# Fitting a nanobody to a strand edge and a helix face

How can one binder satisfy backbone hydrogen-bonding groups, oily side chains and positive charges all at once? That is the problem at this site on a DUF1893 domain-containing protein from Haliovirga abyssi, where a strand lies between a phenylalanine-bearing helix and a basic loop.

The target: MQDTMRILKNNEIIFRSRKKWIYPLFDAEIFIEKFNLNTEEIEIEDKIIGKAAAAFIIKMNVKKIYAHLLSELAKELLEKYNIEYKYDKIVKRINCKTEELFNKEDDVEKIVKILKERVKEN

The starting nanobody: QVQLVESGGGSVQAGGSLRLSCVASGDTSRDFPMGWFRQAPGKEREGVAALPLGFGGTYYADSVKGRFTVSLDNAKNTVYLQMNSLKPEDTALYYCAASRVYTVDDPLDFENSYWGQGTQVTVSA

Computed backbone of the complex, before any changes:
Amino acid sequence: MQDTMRILKNNEIIFRSRKKWIYPLFDAEIFIEKFNLNTEEIEIEDKIIGKAAAAFIIKMNVKKIYAHLLSELAKELLEKYNIEYKYDKIVKRINCKTEELFNKEDDVEKIVKILKERVKEN
Amino acid sequence: QVQLVESGGGSVQAGGSLRLSCVASGDTSRDFPMGWFRQAPGKEREGVAALPLGFGGTYYADSVKGRFTVSLDNAKNTVYLQMNSLKPEDTALYYCAASRVYTVDDPLDFENSYWGQGTQVTVSA
Repeated sequence: MQDTMRILKNNEIIFRSRKKWIYPLFDAEIFIEKFNLNTEEIEIEDKIIGKAAAAFIIKMNVKKIYAHLLSELAKELLEKYNIEYKYDKIVKRINCKTEELFNKEDDVEKIVKILKERVKEN
Repeated sequence: QVQLVESGGGSVQAGGSLRLSCVASGDTSRDFPMGWFRQAPGKEREGVAALPLGFGGTYYADSVKGRFTVSLDNAKNTVYLQMNSLKPEDTALYYCAASRVYTVDDPLDFENSYWGQGTQVTVSA
């Protein structure tokens, strides 16, 4: 349970991270691009998927996710984009600033752009 | 399956240099992180240097930074470890490894890996 995020292919873990917040997904994007992975053949497993994380996953064209904790806001966005998902626990909102910031924003490109800008500024 | 064969080990005086080689064969897709590990008698195996392909650059244990350089020759499927300014505490059996799992926050974590048989490096005072 030290991992916060994993990528699986053929039921085998091929990428893992213990970083927090959105940072594992940024690294996953680089990993997917560098190795030219077929995003329809991989699954992202993450401890916590809120709306920001869901938008990032959609932007990466990943079609299957497993969230240990999923927000209703994330679930709605995932359904809109036909992402296969499962979860252990669901809540109305994840208690974090990005969930509050994007609660009424459904434009995936805009969400990802804002996330990338915030990471660069820090 | 991937097979790894190390070579280039030997005995050297402190301050000297050695270059280790690791030739990879079999299913040698270049999708796997590659690295060097070492184990001294009575100690646990430790990471020395890694090439975690896809994230650029190289990673080194603090004890070897500035002295060791890891590199890759894709045409020969060969990973090198150039070891300079060798110290007696560098004495160990050196292993090459190829990992099927990329651990982004610890590039020297090769837990689920293919391993070579090792090559001995002995550094005299």

Numbering runs sequentially along each chain and follows no antibody scheme. Every structure and binding outcome here is computed, and none is measured. Each round edits the parent, the best design so far.

## The helix face and the strand edge

Round 1 makes F32->Y in CDR1, G54->R in CDR2 and T103->N in CDR3. F32 has no steady contact, G54 grazes target I30 and K34, and T103 rests on target R16. Is this a predicted gain of affinity?

Result: Yes, predicted affinity improves, and this becomes the parent. R54 lies against target F35, Y32 brushes it, and N103 stays on R16. Binder P33 and L53 gain contacts with target F35 and F31, while binder F55 leaves target D27 and I30. Better coverage of the helix's aromatic rings may explain the gain, though no single edit can be credited.

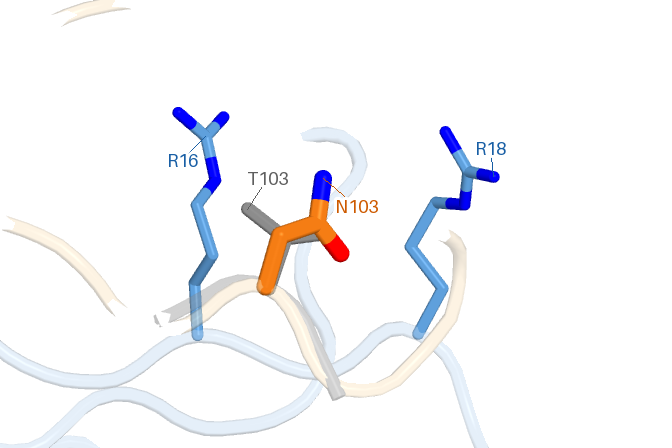
T103->N near target R16 and R18, with the old side chain gray, the new one orange and target residues blue. Only one of the repeated predictions is pictured each time, with dashes for its possible hydrogen bonds; some don't hold up in repeat predictions, and the text doesn't count them.

Round 2 makes L53->M and D105->E. L53 sits against target F31, while D105 touches target S17 and holds R18 by a salt bridge and a hydrogen bond to its backbone. Do these edits leave modelled binding intact?

Result: No, they impair it severely, and no reliable pose emerges. Glutamate keeps the charge, but its extra carbon may spoil the fit to R18. Methionine could also be responsible.

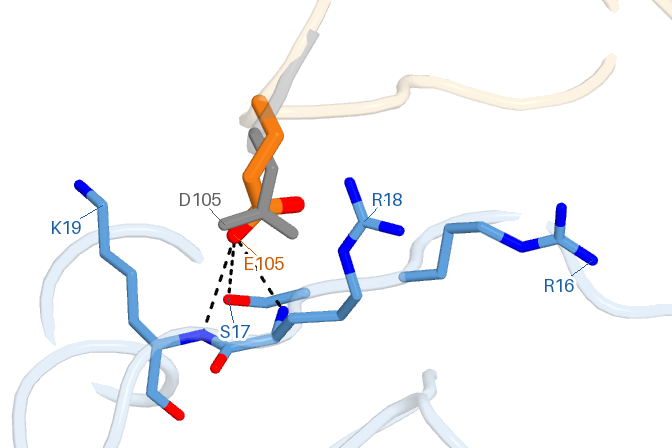
D105->E beside target R16, S17, R18 and K19.

Round 3 makes T28->I in CDR1 and R100->T in CDR3. T28 has no steady contact, and R100 only skims target I13 and I14. Would the pair be worth keeping for predicted binding?

Result: No, predicted binding declines sharply, and the complex cannot be placed with confidence. Such slight contacts do not explain the loss.

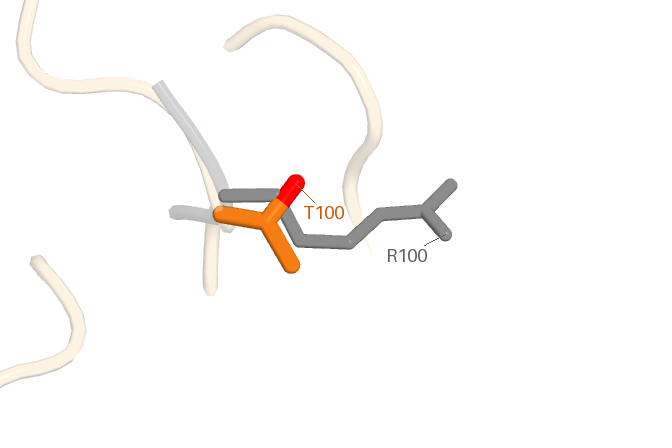
R100->T, with no target residue near enough to draw.

Round 4 makes R100->S, V101->L and D105->G. R100 skims the target strand, V101 rests on its I13 and R16, and D105 holds target R18. Does this variant lose or gain predicted affinity?

Result: It loses a great deal, with no dependable pose. Glycine removes the carboxylate that holds R18, and leucine may crowd the strand, but the three effects cannot be separated.

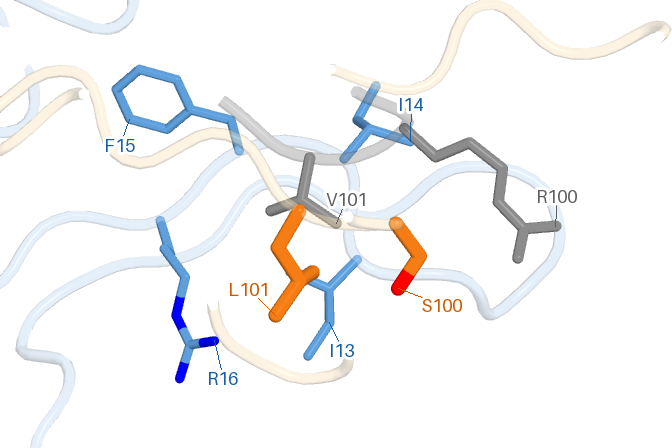
V101->L and R100->S along target I13, I14, F15 and R16.

## CDR1 and the basic loop

Round 5 makes R30->D and P33->L in CDR1. R30 brushes target F35, and P33 presses against it. Do these edits weaken predicted binding?

Result: No, they strengthen it greatly, giving a new parent. D30 forms a salt bridge with target K9, and L33 has no steady contact. Binder Y32 now nestles against target I14, F31 and F35, although binder L53 leaves F31. Removing proline or reversing the charge may let CDR1 seat its tyrosine in this hydrophobic patch.

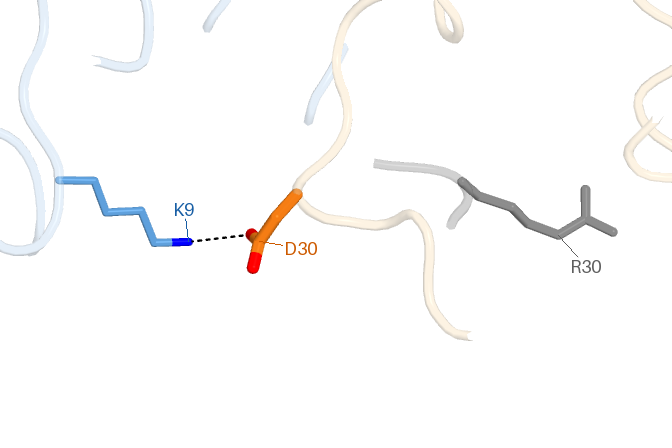
R30->D near target K9, with the old binder laid onto the new pose.

Round 6 makes D31->M, N103->W and D105->Y. D31 grazes target F35, N103 rests on target R16, and D105 hydrogen-bonds to the backbone of target R18. Is this a gain in predicted affinity?

Result: No, predicted affinity falls steeply. M31 and W103 keep the old contacts. Y105 lies against target R18 and K19 without the hydrogen bond, and binder D30 and D106 lose their salt bridges to target K9 and R18. Bulky rings seem a poor exchange for polar pairing here.

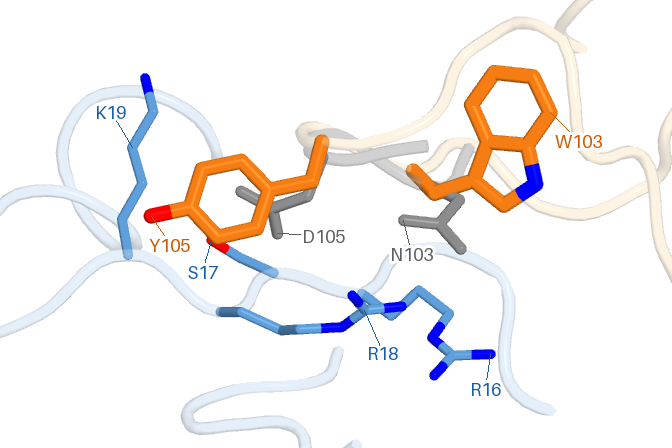
D105->Y and N103->W beside target R16, S17, R18 and K19.

Round 7 makes L53->T, R100->I and D105->E. L53 brushes target F35, R100 skims target I13 and I14, and D105 bonds to the backbone of target R18. Does modelled binding survive intact?

Result: No, it is badly impaired, and no trustworthy pose remains. All three positions have appeared in earlier losses, so the cause stays ambiguous.

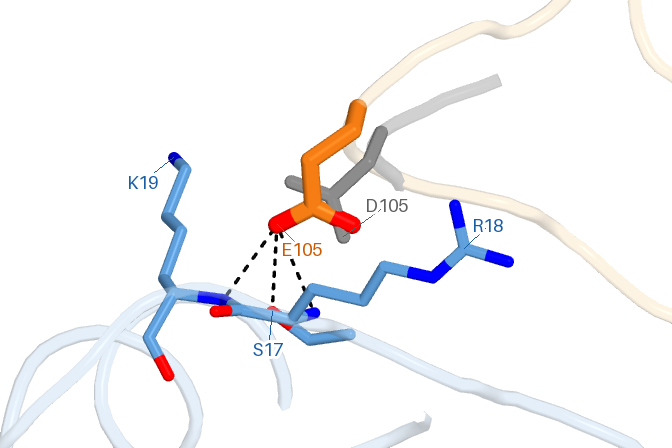
D105->E near target S17, R18 and K19.

Round 8 makes F55->L and R100->E. F55 covers target K34 and F35, and R100 lightly touches the strand. Would these be worth adopting for predicted binding?

Result: No, it declines heavily, and the pose is uncertain. Leucine gives up an aromatic face against the helix. Every R100 replacement so far also accompanies a lost pose, hinting that arginine helps shape CDR3.

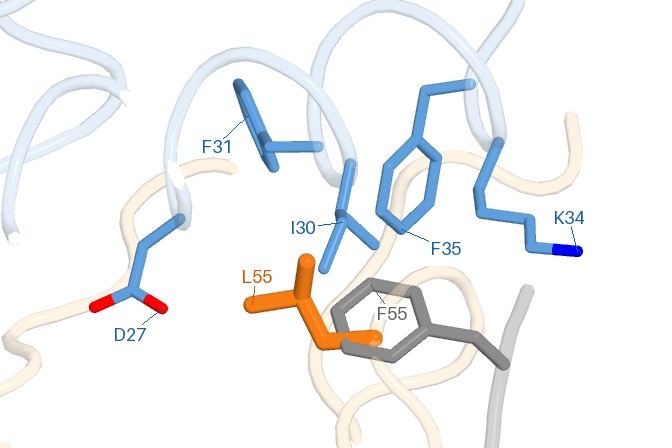
F55->L near target F31, K34 and F35, with the variant laid onto the parent's pose.

Round 9 makes D30->K, V104->A and D106->N. D30 and D106 form salt bridges with target K9 and R18, while V104 sits on target F15 and pairs with the backbone of R16. Is predicted affinity lost or gained?

Result: Much is lost. Both salt bridges vanish, and binder Y32 leaves its hydrophobic patch. A104 keeps the backbone pairing and F15 contact and adds target S17, so the charge changes look the likelier cause.

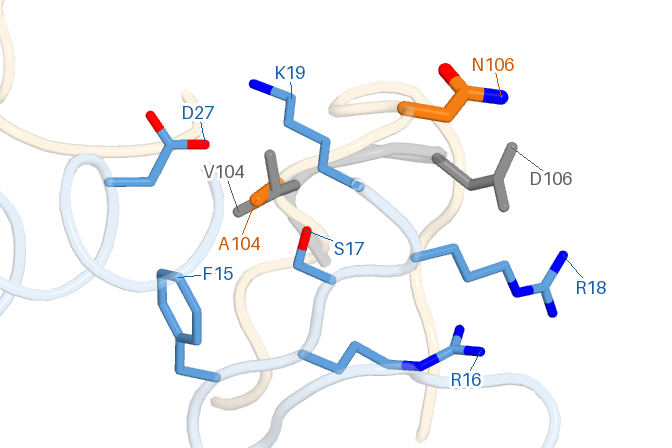
V104->A and D106->N among target F15, R16, S17, R18, K19 and D27.

## The aromatic patch

Round 10 makes L33->V and R54->G. L33 has no steady contact, while R54 lies along target K34 and F35. Does this weaken predicted binding?

Result: Yes, greatly. V33 makes no steady contact either, and G54 merely grazes K34. Binder D106 and N112 also lose their links to target R18 and E12. Glycine probably leaves the helix short of the cover that a long side chain provides.

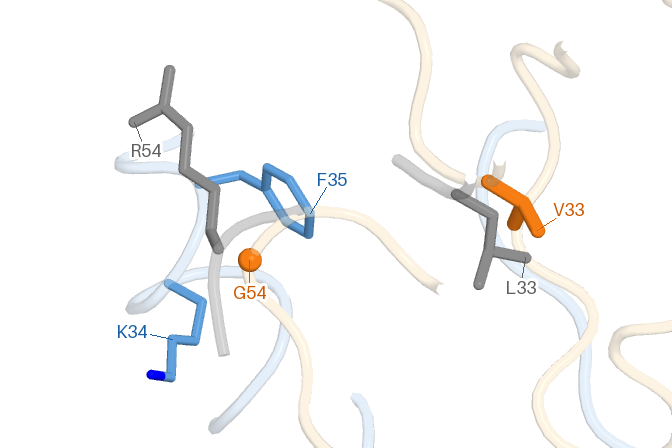
R54->G and L33->V near target K34 and F35.

Round 11 makes Y32->F, Y102->F and L108->F. Y32 contacts target I14, F31 and F35. Y102 contacts target F15 and F31 and pairs with the backbone of I14 and R16, while L108 has no steady partner. Does predicted affinity rise?

Result: No, it falls, though less drastically. Both rings keep their contacts and F108 gains none, but binder D106 loses its salt bridge to target R18. The missing hydroxyls or the added bulk could matter, and the contacts do not say which.

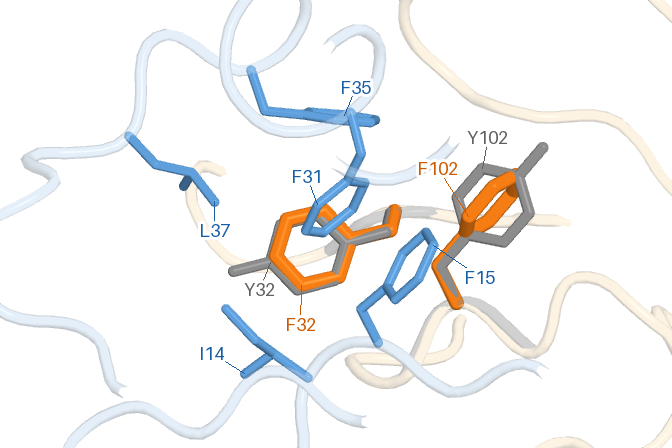
Y102->F and Y32->F against target I14, F15, F31, F35 and L37.

Round 12 makes D30->K and G57->T. D30 pairs with target K9, and G57 in CDR2 has no steady contact. Do these edits leave predicted binding intact?

Result: No, it suffers severely. Neither new residue engages the target, and binder Y32 again leaves its patch. Both D30->K variants share that loss, suggesting that positive charge near target K9 displaces CDR1.

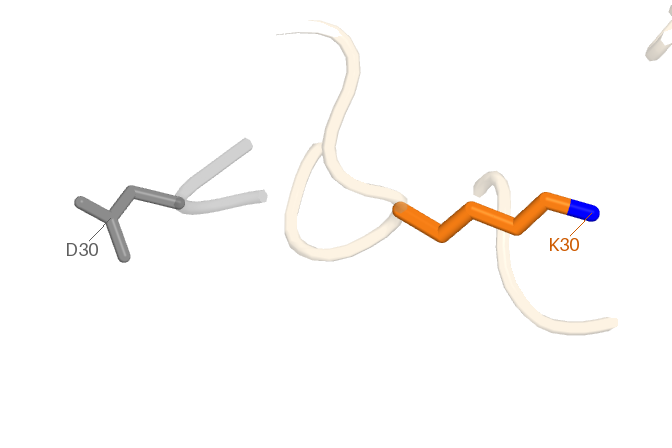
D30->K, with the old binder laid onto the new pose and no target residue near enough to draw.

Round 13 makes R54->K and E111->D. R54 lies along target K34 and F35, and E111 in CDR3 forms a salt bridge with target R16. Would they be worth keeping for predicted binding?

Result: Not especially, as it barely changes, and the parent stays. K54 covers the same residues, and D111 keeps the salt bridge. A long side chain at 54 and an acid at 111 appear sufficient.

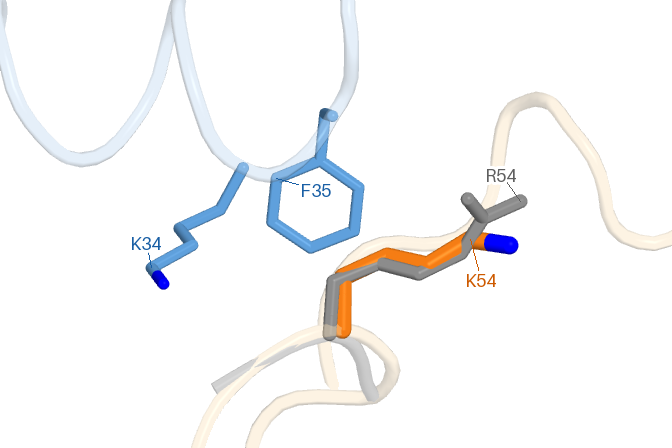
R54->K against target K34 and F35.

## Around target R16 and the rim

Round 14 makes R100->A and N103->Y. R100 skims target I13 and I14, and N103 rests on target R16. Does the variant lose or gain predicted affinity?

Result: It loses heavily, with no credible pose. This fits a supporting role for R100, but tyrosine may also crowd position 103, as tryptophan might in round 6.

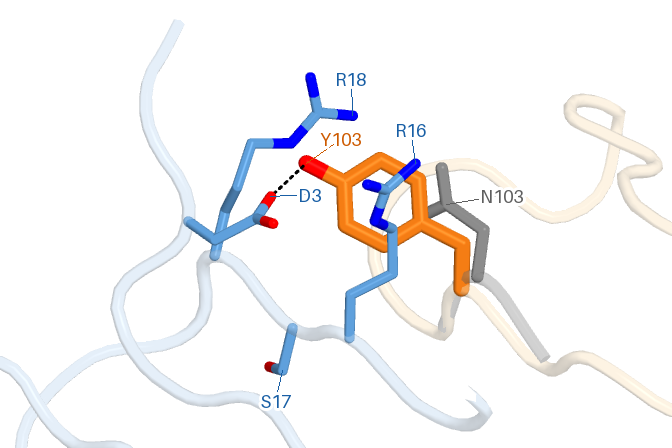
N103->Y near target D3, R16, S17 and R18.

Round 15 makes D31->F and D109->V. Binder D31 grazes target F35, and D109 has no steady contact in the parent. Do these edits weaken modelled binding?

Result: No, they strengthen it, and the variant becomes the parent. The new phenylalanine only brushes F35, and V109 has no steady partner. Binder D30 even loses its salt bridge to target K9, so that pair seems dispensable. The contacts do not explain the gain.

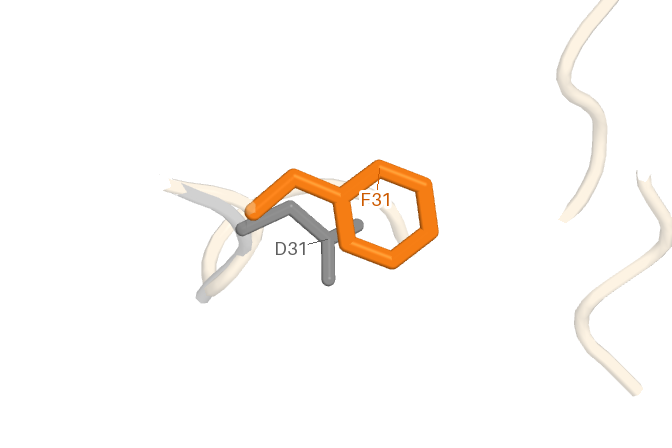
D31->F, with no target residue near enough to draw.

Round 16 makes L33->V, G57->S and E111->D. L33 and G57 have no steady contacts, and E111 pairs with target R16. Is this a gain in predicted affinity?

Result: No, it is essentially unchanged, and the parent stays. V33 and S57 remain unengaged, and D111 keeps the salt bridge. Since valine is tolerated here, R54->G is the likelier cause of the loss in round 10.

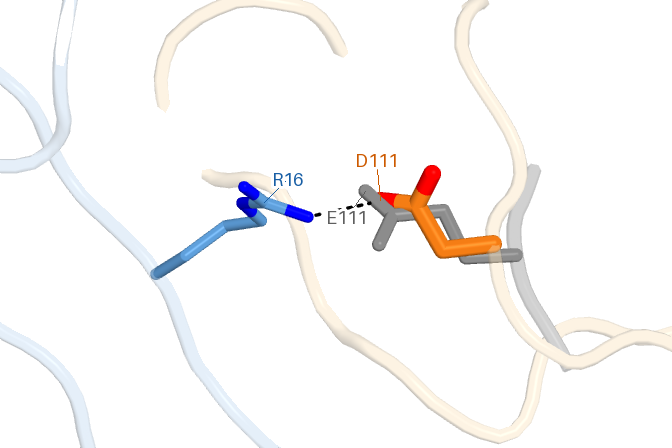
E111->D beside target R16.

## What this target wants

The best design comes from round 15 and carries R30->D, D31->F, F32->Y, P33->L, G54->R, T103->N and D109->V. Its modelled interface is confident, and its predicted binding is far better than the starting design's.

Its sequence: QVQLVESGGGSVQAGGSLRLSCVASGDTSDFYLMGWFRQAPGKEREGVAALPLRFGGTYYADSVKGRFTVSLDNAKNTVYLQMNSLKPEDTALYYCAASRVYNVDDPLVFENSYWGQGTQVTVSA

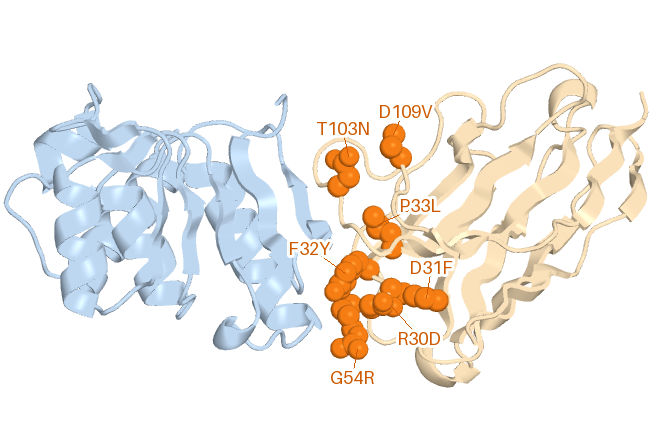
The whole final complex, with the target pale blue, the binder pale orange and side chains that differ from the start as orange spheres.

The predictions favor a CDR3 that pairs with the target strand, using the backbones of Y102 and V104 against I14 and R16. They favor covering target F15, F31 and F35 with aromatic residues at binder 32, 55 and 102, helped by a long arginine or lysine at 54. Target R16 and R18 call for polar partners: aspartates at binder 105 and 106, and either acid at 111.

The predictions disfavor lysine at binder 30, glycine at 54, large rings at 103, and replacing D105 or the lightly contacting R100. Each warning rests on edits made in combination, so it remains an inference.